Minibinder variants against a Mesorhizobium DUF488 domain-containing protein

Target sequence: MKIVTSSFFTKLPVEFAPISIARWAPQRFQGPTLRELTPGEWFRSIDVDEYRRRYLEQLDMLDPRETVRRIQDLAAGRAAALLCWERPRDGNFCHRGYVSAWLRDELGIDIYELGLDGCGHHHPKLPEAHRPGPTQPTLL

Starting binder: MSLEEAIIERMAEKRGPEEAERLRKSPAFREFVEEGFDEGEVLTEDQIDDFVFLFAMMLKYENEQ

Predicted structure:
Amino acid sequence: MKIVTSSFFTKLPVEFAPISIARWAPQRFQGPTLRELTPGEWFRSIDVDEYRRRYLEQLDMLDPRETVRRIQDLAAGRAAALLCWERPRDGNFCHRGYVSAWLRDELGIDIYELGLDGCGHHHPKLPEAHRPGPTQPTLL
Amino acid sequence: MSLEEAIIERMAEKRGPEEAERLRKSPAFREFVEEGFDEGEVLTEDQIDDFVFLFAMMLKYENEQ
């Protein structure tokens, strides 16, 4: 089953089931929310420098196989698109990048931003610190 | 009050006028407000606070490029 990331502002092909992983969705959004991938109750009570640590701790408490099964159930036979607010080309950060890296590390699943290159630790919404330099790949 | 102005005002309250001015000048923020919501959509205070934090994260990584 195919899983991609995208935004609420991206027109999705009909073969993709929209699944929100944001704490709130636009009023016009009619798809389900996967709550365990939304930033948790800590979200507004931390400093911006704490976000990465807290979100990764949240993911560490989840079973990655069960998470994928939940995505499959919500997609109901379609490919899945995990949606947040951040636009595909604006900025280098969204928690959907951490999800892509996490499921790549745990299960070997390649999750791309829809219409863009890069997955896992090369996902376009994962901060630059997780990318190799502009030189050749070393041990891939 | 427009959604844009509400978020900027709350950013100033929570994180200071300098951060709010950075947000006001951000093309990504303007596009978000123009495309993400229906005309006249009203957000709760909690939703506005969530977006303030979301944009604080966006601005953080703009500075670290």

Nothing was measured: all structures and effects on binding are a model's predictions.

1. Binder Asp50 was changed to Pro and Phe53 to Val, both in helix 4. Predicted affinity was lower. Asp50 had formed salt bridges with target Arg23 and Arg44, and Phe53 had rested against target Phe43, Ile46, Val48 and Tyr51. The variant could not be placed reliably, perhaps because proline removed the charge and strained the helix. The starting binder remained the working design.

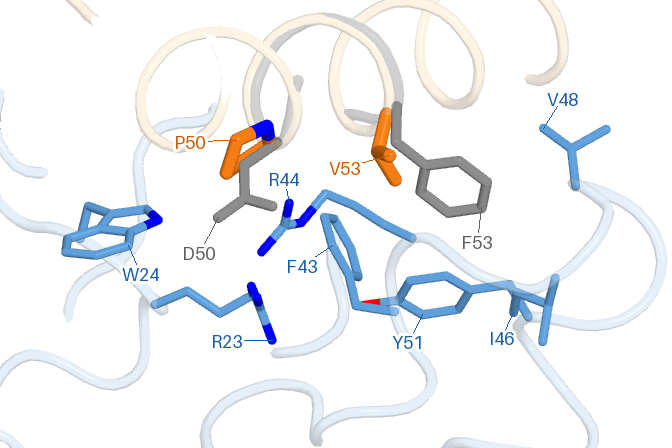
Asp50 to Pro and Phe53 to Val, overlaid on the earlier pose near target Arg23, Phe43 and Arg44, with old side chains gray, new ones orange and target residues blue. Each close-up shows one of several predicted models, with close polar atoms joined by dashes; only those that persist from model to model count as bonds in the text.

2. Ala28 to Glu in helix 3, with Glu62 to Gln in helix 4, improved predicted binding. Position 28 lay against target Asp90 before and after, and position 62 had no lasting contact, so the contacts do not explain the gain. This became the working design.

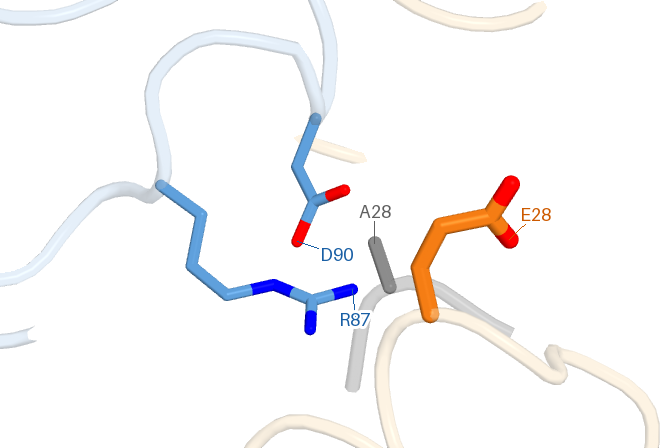
Ala28 to Glu, beside target Arg87 and Asp90.

3. Glu28 to Ile and Asp49 to Glu lowered predicted affinity and were dropped. Ile28 still met target Asp90, while the longer Glu49 reached target Arg44. A nonpolar side chain may suit the charged surroundings of position 28 poorly.

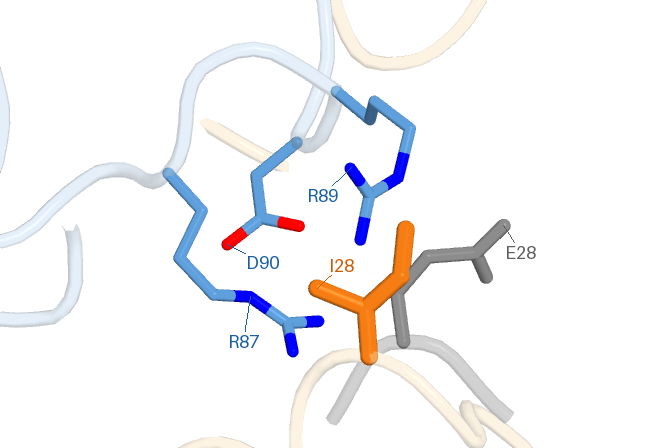
Glu28 to Ile, near target Arg87, Arg89 and Asp90.

4. Phe32 to Ser, Phe37 to Val and Phe53 to Leu left predicted binding about unchanged and were not kept. Positions 32 and 37 largely withdrew from target Trp85, and position 53 moved from target Tyr51 to Phe43 and Ile46. The three rings seemed dispensable, although new contacts elsewhere may have compensated.

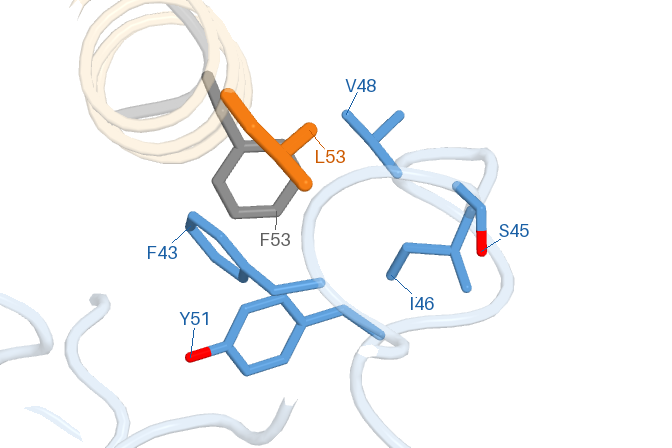
Phe53 to Leu, among target Phe43, Ile46 and Tyr51.

5. With Gln47 to Asp and Asp50 to Glu, the variant was expected to be a much weaker binder. Both original residues had contacted target Trp24, Asp50 through a hydrogen bond, and no dependable pose remained. Keeping a negative charge at position 50 was not enough in this combination.

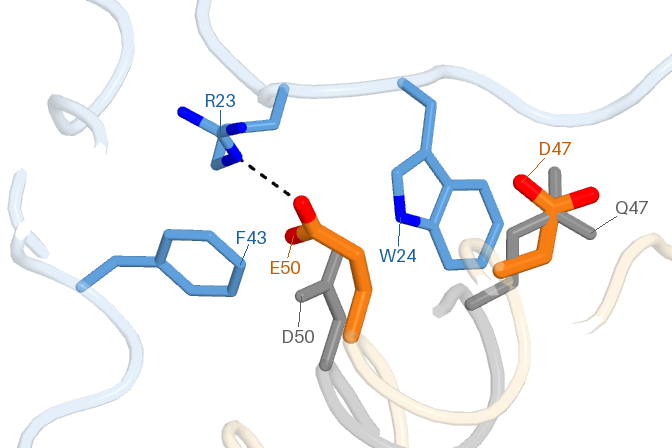
Gln47 to Asp and Asp50 to Glu, by target Arg23, Trp24 and Phe43.

6. Asp50 to Tyr and Phe51 to Leu gave similar predicted affinity, and the working design stood. Tyr50 exchanged aspartate's polar bonds for packing against target Arg23, Trp24, Pro39 and Phe43, which may have offset their loss. Leu51 kept target Trp24 but lost Trp85.

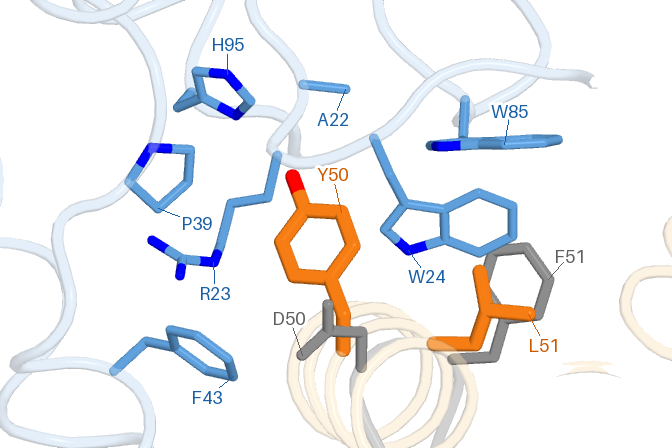
Asp50 to Tyr and Phe51 to Leu, with target Arg23, Trp24, Phe43 and Trp85.

7. The variant carrying Gly36 to Asn, Phe51 to Leu and Phe53 to Ser was inferior by the score. Asn36 reached target Phe9 and Trp85, and Ser53 hydrogen-bonded to the target backbone at Phe43 and Arg44. These additions may not have repaid the aromatic packing lost at positions 51 and 53.

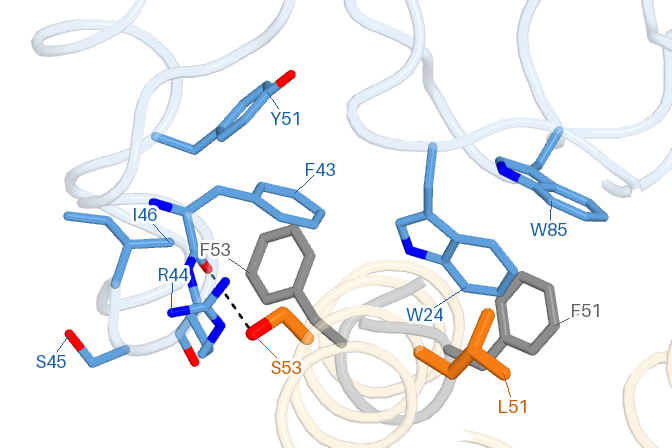
Phe51 to Leu and Phe53 to Ser, near target Trp24, Phe43, Arg44 and Trp85.

8. Gly36 to Asn, Phe53 to Tyr and Tyr61 to Leu sharply reduced predicted binding. Tyr61, late in helix 4, had spanned target Val48, Asn92, Phe93 and Pro127 and hydrogen-bonded to His130; leucine retained only Asn92. That loss plausibly outweighed Asn36 meeting target Phe9 and Trp85, and Tyr53 meeting target Phe43 and Arg44.

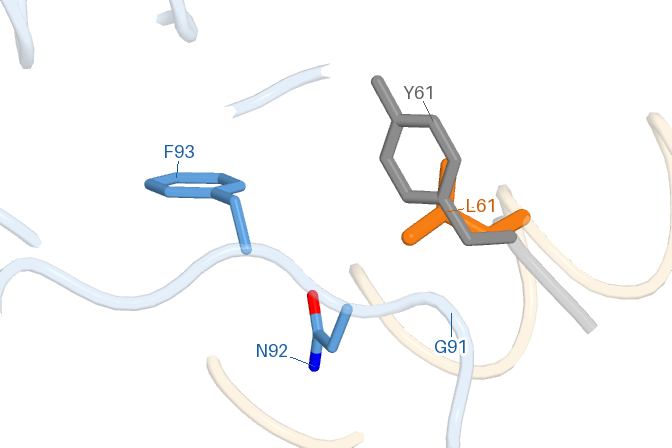
Tyr61 to Leu, with the old binder overlaid on the new pose, by target Gly91, Asn92 and Phe93.

9. After Phe32 to Trp and the loop changes Glu41 to Phe and Leu43 to Met, predicted affinity was far lower. Trp32 kept target Phe9 and Trp85, Phe41 lay against target Pro26, Gln27 and Trp85, and Met43 lost target Trp24. The binder shifted, possibly to accommodate the added bulk.

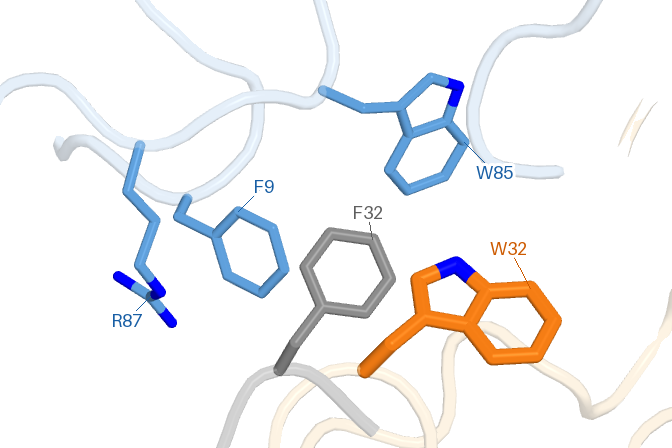
Phe32 to Trp, beside target Phe9, Trp85 and Arg87.

10. Phe37 to Lys, Tyr61 to Thr and Gln65 to Thr were expected to make a far weaker binder. Lys37 lost target Trp85, Thr61 only grazed target Gly91 and Phe93, and the pose moved. Position 65 stayed out of steady contact. As in variant 8, shortening Tyr61 was a likely cost.

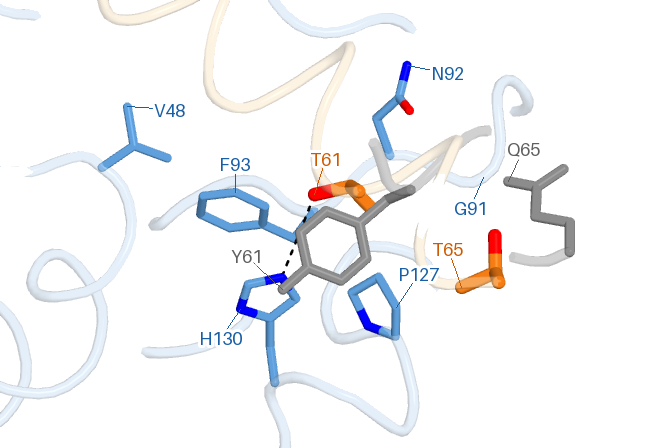
Tyr61 to Thr and Gln65 to Thr, with target Asn92, Phe93, Pro127 and His130.

11. Asp46 to Glu, Leu54 to Phe and Met57 to Arg, all in helix 4, gave higher predicted affinity. Met57 had touched target Val48 and Phe93. Arg57 packed among target Ile46, Tyr51 and Phe93 while hydrogen-bonding to the backbone of Phe43 and Ser45, a site that appears to suit a long chain tipped with donors. Phe54 kept leucine's partners, target Trp85 and Glu86, and Glu46 traded a salt bridge with target Arg44 for contact with Trp24. All three entered the working design, their individual contributions unresolved.

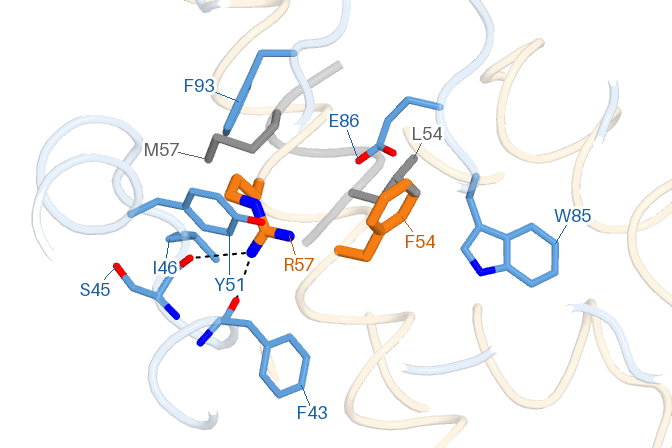
Leu54 to Phe and Met57 to Arg, among target Phe43, Ser45, Trp85 and Phe93.

12. Asp38 to Tyr, Arg57 to Trp and Met58 to Thr greatly reduced predicted binding. Loop residue 38 gave up its salt bridge to target Arg28, and Trp57 kept the bond to the target backbone at Phe43 but not Ser45. New hydrogen bonds, from Tyr38 to target Ala25 and Thr58 to target Asn92, apparently did not compensate.

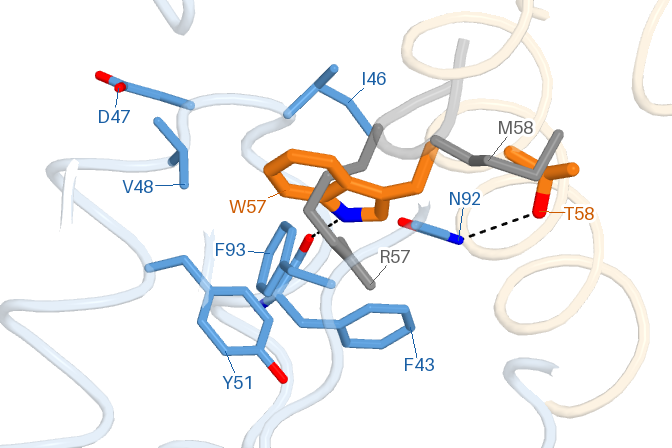
Arg57 to Trp and Met58 to Thr, near target Phe43, Tyr51, Asn92 and Phe93.

13. Asp50 to Tyr and Phe51 to Leu recurred on the newer working design, and predicted binding was again essentially unchanged. Tyr50 covered target Arg23, Trp24 and Phe43 without salt bridges, and Leu51 lost target Trp85. Charge at position 50 therefore seemed replaceable.

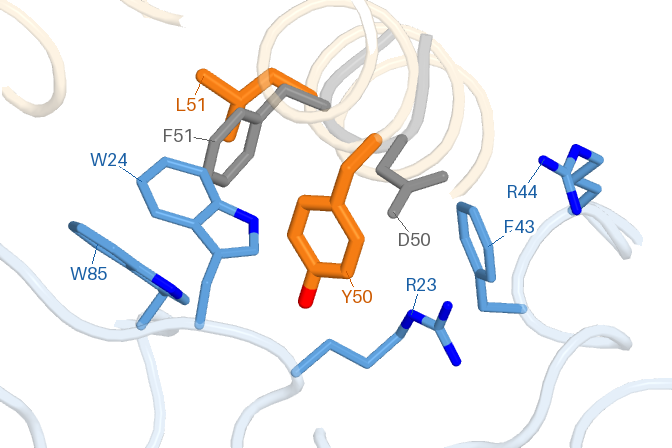
Asp50 to Tyr and Phe51 to Leu, by target Arg23, Trp24, Arg44 and Trp85.

14. Combining Phe32 to Trp, Asp50 to Trp and Met58 to Ser proved far inferior by the score. Trp32 added target Phe9, Ser58 hydrogen-bonded to target Asn92, and Trp50 replaced polar bonds with packing. Since tyrosine had made a similar exchange without penalty, tryptophan's bulk or the lost Met58 packing may have been responsible.

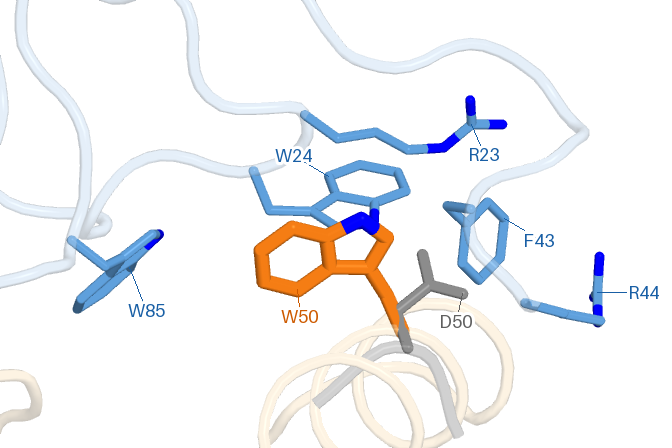
Asp50 to Trp, among target Arg23, Trp24, Phe43 and Trp85.

15. With Asp50 to Gly and Arg57 to Phe, predicted affinity was much lower. Glycine lost the salt bridges and offered almost no packing instead. Phe57 lay among target Ile46, Val48, Tyr51 and Phe93, but its ring could not form arginine's hydrogen bonds. Either loss could have mattered.

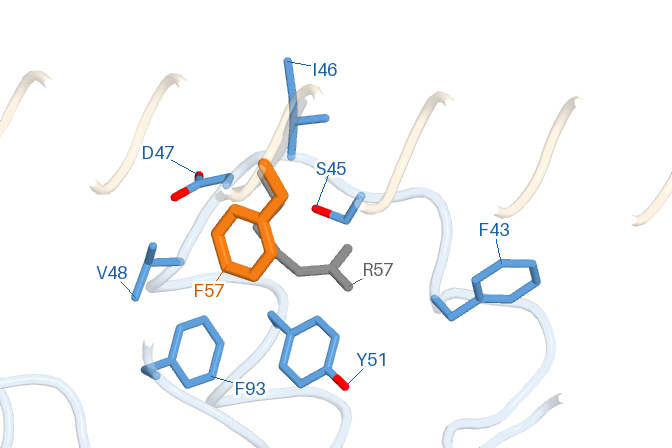
Arg57 to Phe, near target Ile46, Val48, Tyr51 and Phe93.

16. Phe32 to Ile and Val33 to Ile in helix 3, with Asn63 to Glu in helix 4, were expected to give a stronger binder. Ile32 touched target Trp85 as phenylalanine had, and the other two positions made no regular contact, leaving the gain unexplained. The working design took all three.

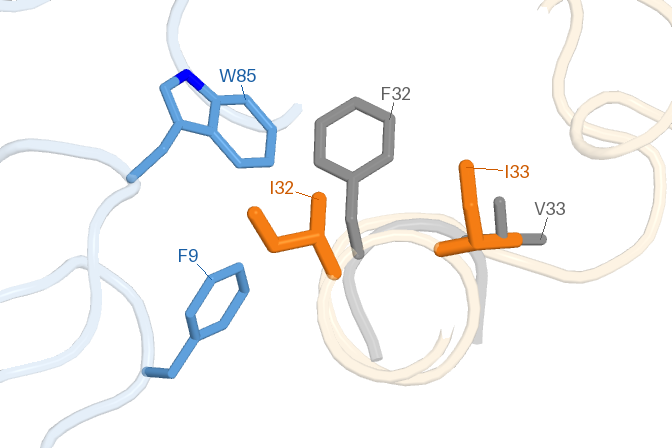
Phe32 to Ile and Val33 to Ile, with target Phe9 and Trp85.

17. Asp50 to Ile, Phe51 to Ile and Arg57 to Lys reduced predicted binding severely, and no trustworthy pose emerged. The original residues had engaged target Arg23 and Arg44, Trp85, and the Phe43 and Ser45 backbone, respectively. Isoleucine cannot form salt bridges and lysine has fewer donors than arginine, so several anchors may have weakened together.

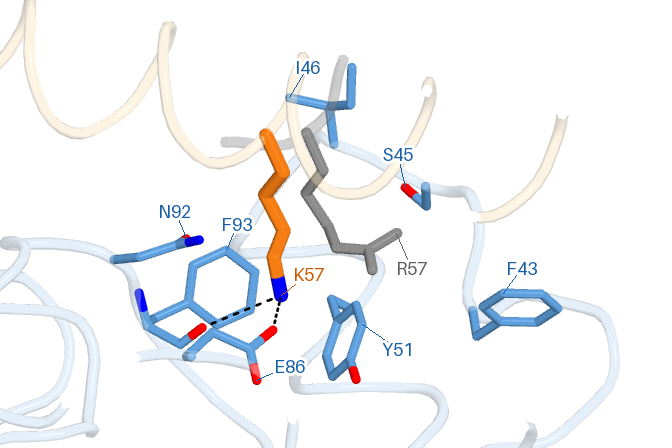
Arg57 to Lys, beside target Phe43, Ser45, Tyr51 and Phe93.

Variant 16 was the best overall, with predicted binding far better than at the start. It carried Glu28, Ile32, Ile33, Glu46, Phe54, Arg57, Gln62 and Glu63.

Final binder: MSLEEAIIERMAEKRGPEEAERLRKSPEFREIIEEGFDEGEVLTEEQIDDFVFFFARMLKYQEEQ

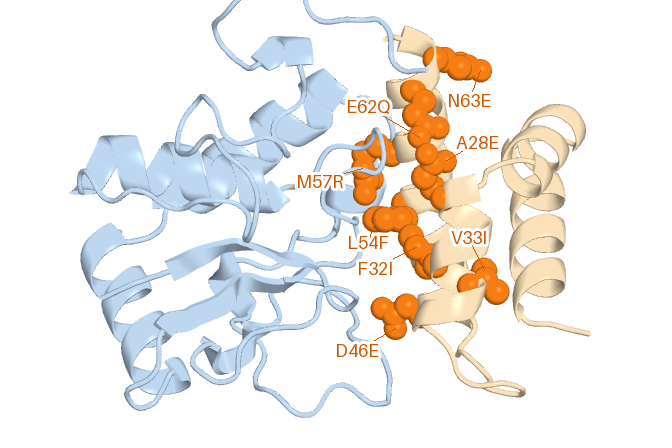
The final complex, with the target pale blue, the binder pale orange and side chains that differ from the start as orange spheres.

No change was tested alone, so preferences at single positions are inferences. The predictions favor an interface carried by binder helix 4. Asp50 pairs with target Arg23 and Arg44 and bonds to Trp24, though tyrosine was tolerated there alongside Leu51. Arg57 combines packing with hydrogen bonds to the target backbone, and Tyr61 supplies a broad ring against target Val48, Phe93 and Pro127. Hydrophobic side chains at binder positions 32, 37, 51 and 54 surround target Trp85, and need not all be aromatic. Binder Glu31 and Glu35 complement target Arg87, as binder Asp38 does target Arg28.

The predictions disfavor combinations that shorten Tyr61, put tryptophan at 32, replace Arg57 with Trp, Phe or Lys, or put Pro, Glu, Trp, Gly or Ile at 50.